Nanobody replacements against a Chloroflexota host attachment protein

The starting design was a 120-residue nanobody, modelled with all three CDR loops against a strand and a helix of a Chloroflexota host attachment protein. Every effect on binding described here came from computation on predicted structures, and nothing was measured. Residues are numbered sequentially along each chain, without an antibody scheme.

Target sequence: MTRNVGLWIDHKNAYLVWLGENRIQVIPSNLTPRVRTGATRIGGLYNQGLDSELGHNDRYQHQLREYYENVIQAIREAERIFVMGPGEAKHEFEKALQKHKDLRGRLLKLEPADKMTQRQLVARVRQFFTQELAA

Starting nanobody: QVQLQESGGGSVQAGGSLRLSCVASGSSSNFIFMDWYRQAPGKQRELVAGIANDGVAEYGDFVKGRFTISRDNAKNTVYLQMDSLKPEDTAVYYCAAEYIISVLSPEYYWGHGTQVTVSS

This is the structural model for those sequences.
Amino acid sequence: MTRNVGLWIDHKNAYLVWLGENRIQVIPSNLTPRVRTGATRIGGLYNQGLDSELGHNDRYQHQLREYYENVIQAIREAERIFVMGPGEAKHEFEKALQKHKDLRGRLLKLEPADKMTQRQLVARVRQFFTQELAA
Amino acid sequence: QVQLQESGGGSVQAGGSLRLSCVASGSSSNFIFMDWYRQAPGKQRELVAGIANDGVAEYGDFVKGRFTISRDNAKNTVYLQMDSLKPEDTAVYYCAAEYIISVLSPEYYWGHGTQVTVSS
Repeated sequence: MTRNVGLWIDHKNAYLVWLGENRIQVIPSNLTPRVRTGATRIGGLYNQGLDSELGHNDRYQHQLREYYENVIQAIREAERIFVMGPGEAKHEFEKALQKHKDLRGRLLKLEPADKMTQRQLVARVRQFFTQELAA
Repeated sequence: QVQLQESGGGSVQAGGSLRLSCVASGSSSNFIFMDWYRQAPGKQRELVAGIANDGVAEYGDFVKGRFTISRDNAKNTVYLQMDSLKPEDTAVYYCAAEYIISVLSPEYYWGHGTQVTVSS
């Protein structure tokens, strides 16, 4: 039984490749998009609009933290972790992961990677862990 | 030991629809990918659609939104809904499945194929 996981992550989805289980696991972020309202703010809507903007930002940050924690719980049993992604989510995820003492040292590589197909993702994960076996 | 059995092929008029099914039987039920390929006489076999066991699909460029792949992991079954069929879709359609034994040793299984014929 392999305990290796490859992960591709952005702010919309995390795709976990469990080669030993022949399984791709999807964890959606379920983020409420950050909305820049070009709002027509009229009269008595001021407090409602302001609370909405502040509430959206606070909710977004809470949802983002919850998203990374959900991914961390899903990979908790992995001994070796390979992380990819196109933007800041992979870095934010790494920071969240480092707060878990029991998982420190399991992240083998953090790699920039644009969106790819599931077949390309599985191929890259296989390639990475094949190289780790050779090393 | 693993067997892939296609069904649902046949003849239709251009603009018509068909739904293909493929059931996998045998030892393992955890195929990471299930796919449909097609091959017309004298042409290379080409990917029509593939679907991972997370439900994410990909399609060949010629599909242009006319076909939909889906799978039922509990039944080890993959489907291809084919709409707006054209005479150039005439081919033998093959089911395929991929199972990873190790990081170095994927296994790839093929069905026997089902004929699809689209008359103008």

The binder's Ile32 and Phe33 in CDR1 lay against target Val122, while its Asp35, Glu58 and Glu98 formed salt bridges with target Arg119. CDR2 met the target strand from Asn22 to Val26, and CDR3 reached along the helix to target Arg126 and Thr130. Each mutant was built on and compared with the incumbent, the best design up to that point.

The first mutant was Gly50→Asp/Glu98→Phe. Gly50 in CDR2 had only grazed target Arg119, whereas Glu98 in CDR3 had paired with its charge. Predicted affinity fell, and the starting design stayed. The model found no reliable placement for the mutant, so the contacts offered no explanation.

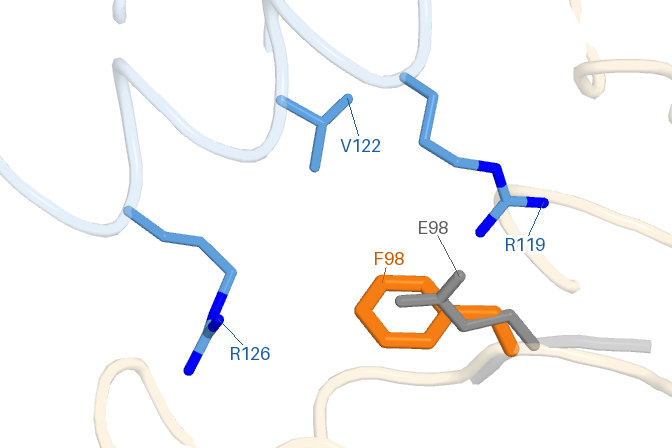
Glu98→Phe near target Arg119, Val122 and Arg126, with the old side chain gray, the new one orange and target residues blue. Throughout, dashed lines are the polar contacts of just the one model drawn; the text follows the consensus of the predictions, so the two can differ.

Gly50→Asp/Asp54→Gly/Glu98→Phe repeated that pair and added a replacement in CDR2, where Asp54 had rested on target Ile24 and Val26 and hydrogen-bonded to Gln118. This mutant was predicted to bind better and became the incumbent. Asp50 formed a salt bridge with target Arg119, the bridges from positions 58 and 98 disappeared, and Phe98 and Gly54 made only glancing contacts. The binder's Ala52 shifted onto target Ile24, while its Asn53 gained packing on target Arg23 and a backbone-to-backbone hydrogen bond with Ile24. Gly54 alone separated this mutant from the previous one, suggesting that removing the side chain let CDR2 settle against the strand.

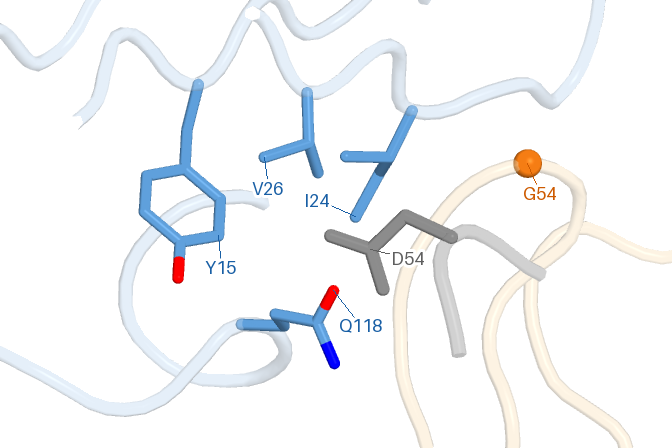
Asp54→Gly beside target Tyr15, Ile24, Val26 and Gln118.

In Asp35→Glu/Ile100→Gln, the old Asp35 of CDR1 had bridged to target Arg119, and Ile100 of CDR3 had leaned on target Arg126 and bonded to Asn22 through its backbone. The pair was predicted to weaken binding greatly and was dropped. No dependable pose emerged. A longer acid may have spoiled the salt bridge geometry, or a polar glutamine may have packed poorly.

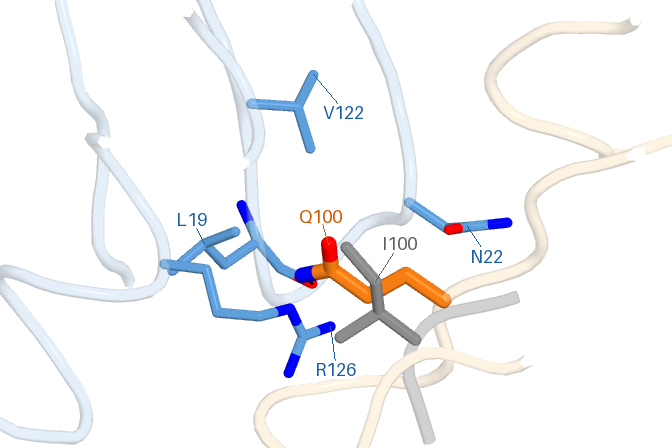
Ile100→Gln among target Leu19, Asn22, Val122 and Arg126.

Val56→Tyr altered a CDR2 residue whose backbone had hydrogen-bonded to target Gln118. The mutant was less likely to bind, by the model, and was set aside. Tyrosine kept the bond and added packing against target Tyr15 and Gln118, so the contacts did not account for the decline.

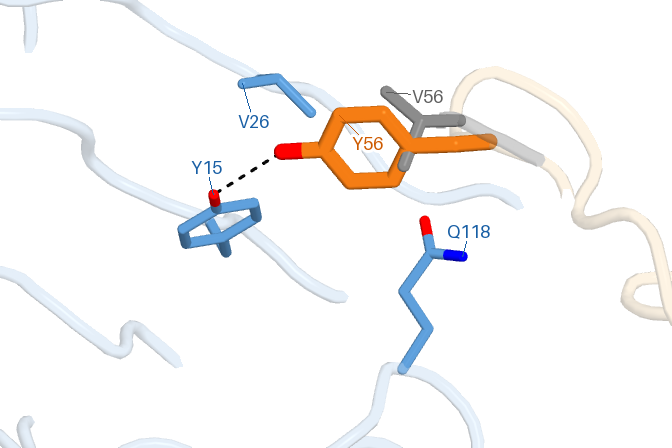
Val56→Tyr near target Tyr15, Val26 and Gln118.

Next came Ile32→Val/Pro106→Arg. Ile32 had nestled among target Asn22, Ile24 and Val122, and Pro106 in CDR3 had lain against target Arg126. Predicted affinity fell sharply, leaving the incumbent in place. The complex could not be modelled with confidence. Valine offered less nonpolar surface, and arginine would have brought like charges together, so either could have been responsible.

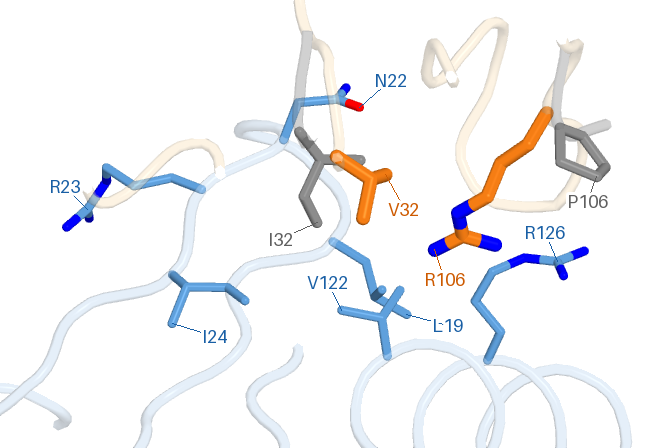
Ile32→Val/Pro106→Arg laid onto the incumbent's pose, with target Leu19, Asn22, Arg23, Ile24, Val122 and Arg126.

Ala52→Tyr put an aromatic ring where a CDR2 methyl group had touched target Ile24. It was expected to reduce affinity severely and was discarded. Although no trustworthy pose was available, this single replacement suggested that there was too little room for a ring so close to the strand.

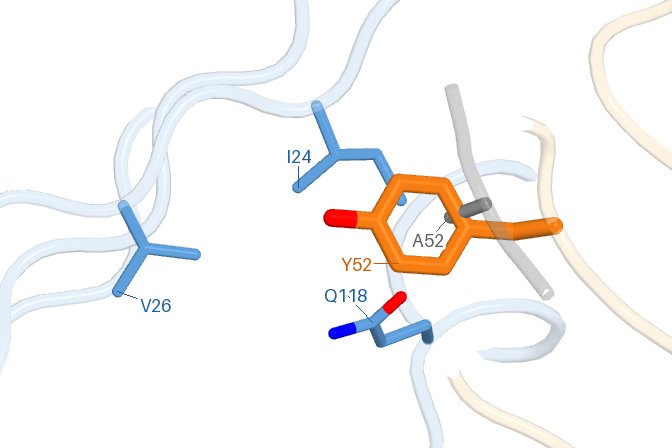
Ala52→Tyr beside target Ile24, Val26 and Gln118.

Ile32→Thr/Asp50→Glu changed both the isoleucine lying between target Asn22, Ile24 and Val122 and an acid paired with target Arg119. The mutant was predicted to bind much worse and went no further. Glu50 kept the salt bridge, and Thr32 hydrogen-bonded to target Asn22 and still touched Ile24, but no longer reached Val122. The binder's Asn53 lost its packing on target Arg23 and its backbone pairing with Ile24, and its Leu104 left target Thr130. Either the polar threonine or the longer acid may have nudged the loops out of position.

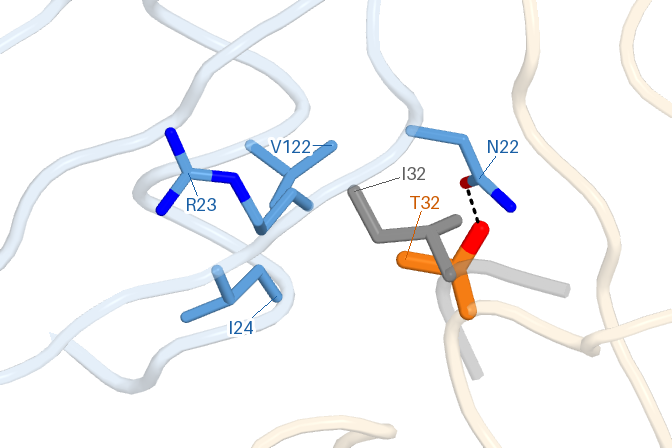
Ile32→Thr among target Asn22, Arg23, Ile24 and Val122.

Ile32→Thr/Phe33→Leu/Gly54→Phe involved the same isoleucine, the neighbouring ring that had covered target Gln118, Arg119 and Val122, and the glycine skimming target Ile24 to Val26. By the model it was far less likely to bind, and the incumbent stood. Its placement was uncertain. Reduced packing in CDR1 and crowding in CDR2 were both plausible causes.

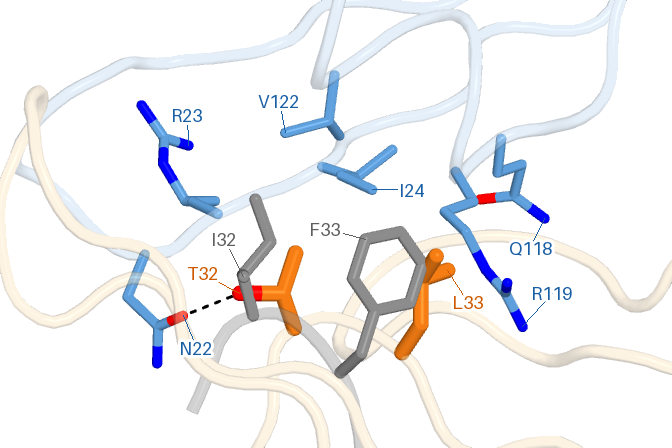
Ile32→Thr/Phe33→Leu near target Asn22, Arg23, Ile24, Gln118, Arg119 and Val122.

Phe33→Leu/Asp35→Leu replaced two CDR1 residues that had met target Arg119, one by packing and one by charge. Predicted affinity dropped steeply, and neither replacement was kept. There was no convincing pose to inspect, but leucine could supply neither a flat aromatic face nor a negative charge, which may have left the arginine poorly accommodated.

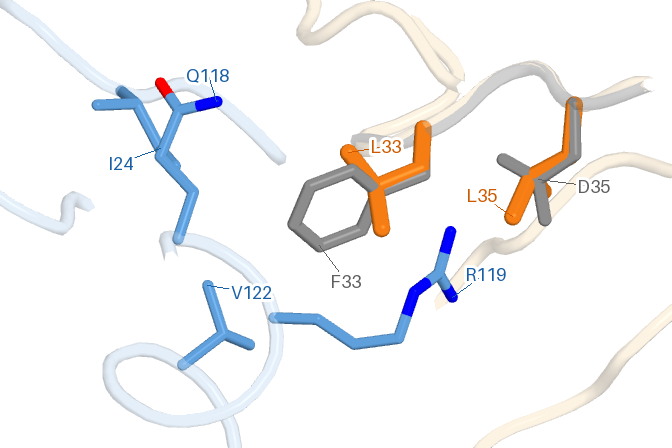
Phe33→Leu/Asp35→Leu superimposed on the incumbent's pose, with target Ile24, Gln118, Arg119 and Val122.

Phe33→Gln/Asn53→Ser exchanged the ring on the target helix along with Asn53, which had touched target Arg23 and bonded to the backbone of Asn22 and Ile24. This combination was expected to reduce affinity heavily and was rejected. The model again settled on no clear arrangement. Glutamine may have covered target Val122 poorly, and serine may have been too short to reach the Asn22 backbone.

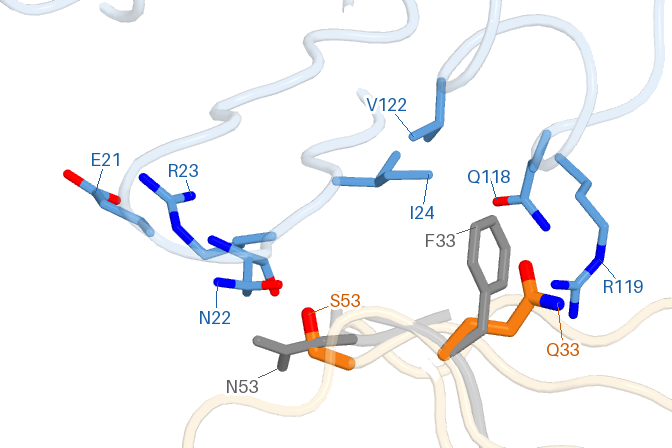
Phe33→Gln/Asn53→Ser overlaid on the incumbent's pose, with target Glu21 to Ile24, Gln118, Arg119 and Val122.

Gly54→Ser added a small polar side chain where glycine had just brushed the target strand. It was predicted to weaken binding, so glycine stayed. Ser54 touched target Ile24 and hydrogen-bonded to Gln118, but the binder's Ala52 came off Ile24, and its Asn53 lost the Arg23 packing and the backbone pairing with Ile24. This resembled the starting arrangement with Asp54, implying that even a small side chain displaced the loop.

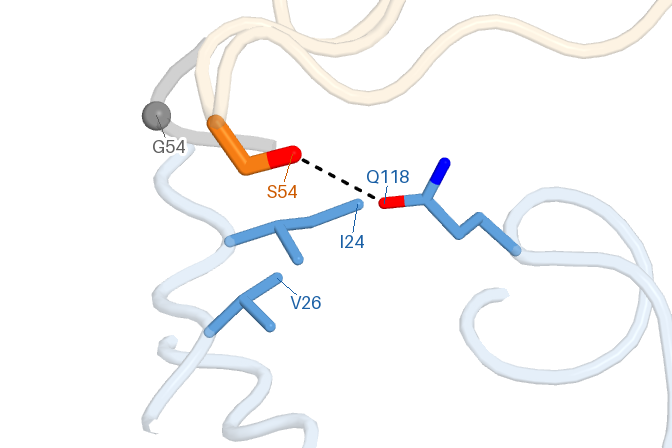
Gly54→Ser beside target Ile24, Val26 and Gln118.

Pro106→Met/Tyr108→Asn changed two CDR3 residues, the proline against target Arg126 and a tyrosine hydrogen-bonded to target Arg119. Predicted affinity rose, and both replacements entered the incumbent. Met106 still lay on Arg126, while Asn108 made no lasting contact. The binder's Val103 gained a backbone hydrogen bond to target Thr130, its Ile100 packed against target Asn22, and its Ile32 traded target Ile24 and Val122 for Arg23. CDR3 may have become freer to follow the helix, though neither replacement could be credited alone.

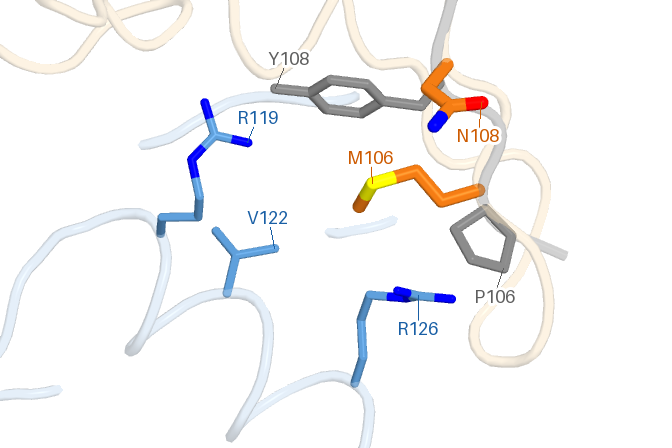
Pro106→Met/Tyr108→Asn near target Arg119, Val122 and Arg126.

Gly55→Asp/Ser105→Glu introduced two acids, one at a CDR2 position with no stable target contact and one where CDR3 had grazed target Arg126. The mutant was predicted to bind worse and was not retained. Asp55 found no partner, and Glu105 formed no salt bridge. Small shifts elsewhere did not explain the result, though unpaired charges near an interface can be costly.

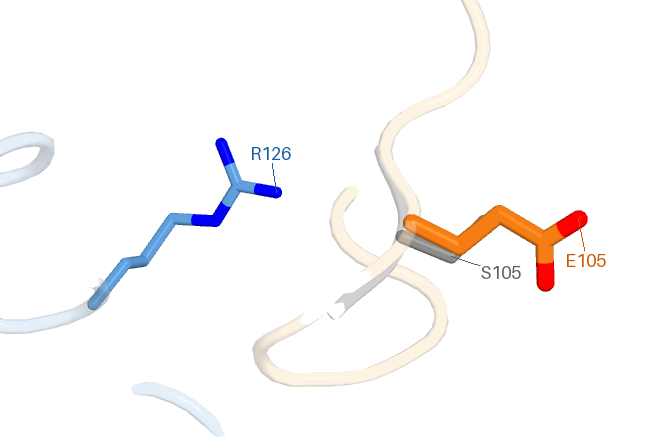
Ser105→Glu beside target Arg126.

Met106→Asp placed an acid where methionine had rested on target Arg126. It was expected to enhance affinity and became the incumbent. Asp106 preserved the packing and added a salt bridge. The backbones of binder Ser102 and Ser105 also gained hydrogen bonds to that arginine, and binder Ile32 returned to target Val122. Charge pairing was the likely cause, consistent with the poor showing of the mutant carrying Arg106.

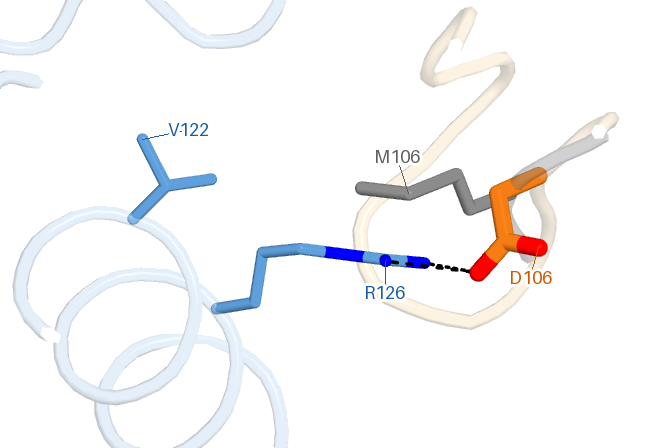
Met106→Asp near target Val122 and Arg126.

In Gly54→Asn/Tyr99→Phe, the glycine had lightly touched target Ile24, and Tyr99 of CDR3 had packed against target Asn22. The model rated this mutant less likely to bind, and the incumbent remained. Phe99 kept the packing, and Asn54 hydrogen-bonded to target Gln118 and the Ile24 backbone. However, binder Ala52 and Asn53 lost the same strand contacts as with Ser54, which pointed to position 54 without clearing Phe99.

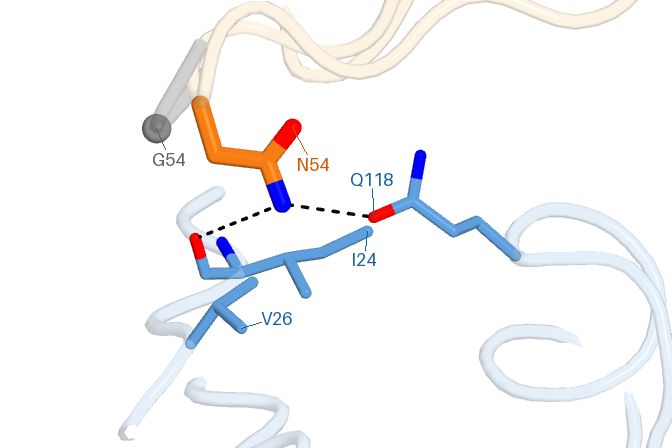
Gly54→Asn beside target Ile24, Val26 and Gln118.

The best design overall carried Gly50→Asp/Asp54→Gly/Glu98→Phe/Pro106→Asp/Tyr108→Asn. It had a confidently modelled interface and was predicted to bind far better than the starting nanobody.

Final nanobody: QVQLQESGGGSVQAGGSLRLSCVASGSSSNFIFMDWYRQAPGKQRELVADIANGGVAEYGDFVKGRFTISRDNAKNTVYLQMDSLKPEDTAVYYCAAFYIISVLSDENYWGHGTQVTVSS

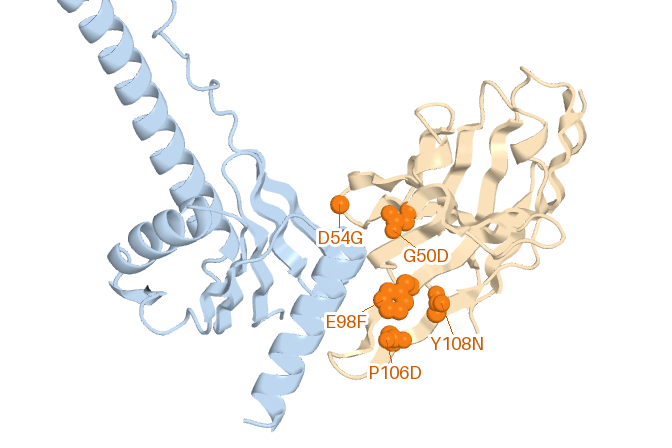
The whole final complex, with the target pale blue, the binder pale orange and side chains that differ from the start as orange spheres.

The predictions favored short acids facing the target's two helix arginines: binder Asp35 and Asp50 at Arg119, and binder Asp106 at Arg126, supported by CDR3 backbone hydrogen bonds to Arg126 and Thr130. Target Val122 was best covered by the binder's nonpolar Ile32 and aromatic Phe33, although these were only ever changed alongside other residues. The target strand from Asn22 to Ile24 suited a close-fitting CDR2, with a small Ala52, a hydrogen-bonding Asn53 and no side chain at 54. Features to avoid in the binder, by the model, were tyrosine at 52 or 56 and, less certainly, longer acids at 35 or 50, positive charge at 106 and added acids without a partner. Extra side-chain contacts at 54 did not compensate for lost backbone pairing with the target strand.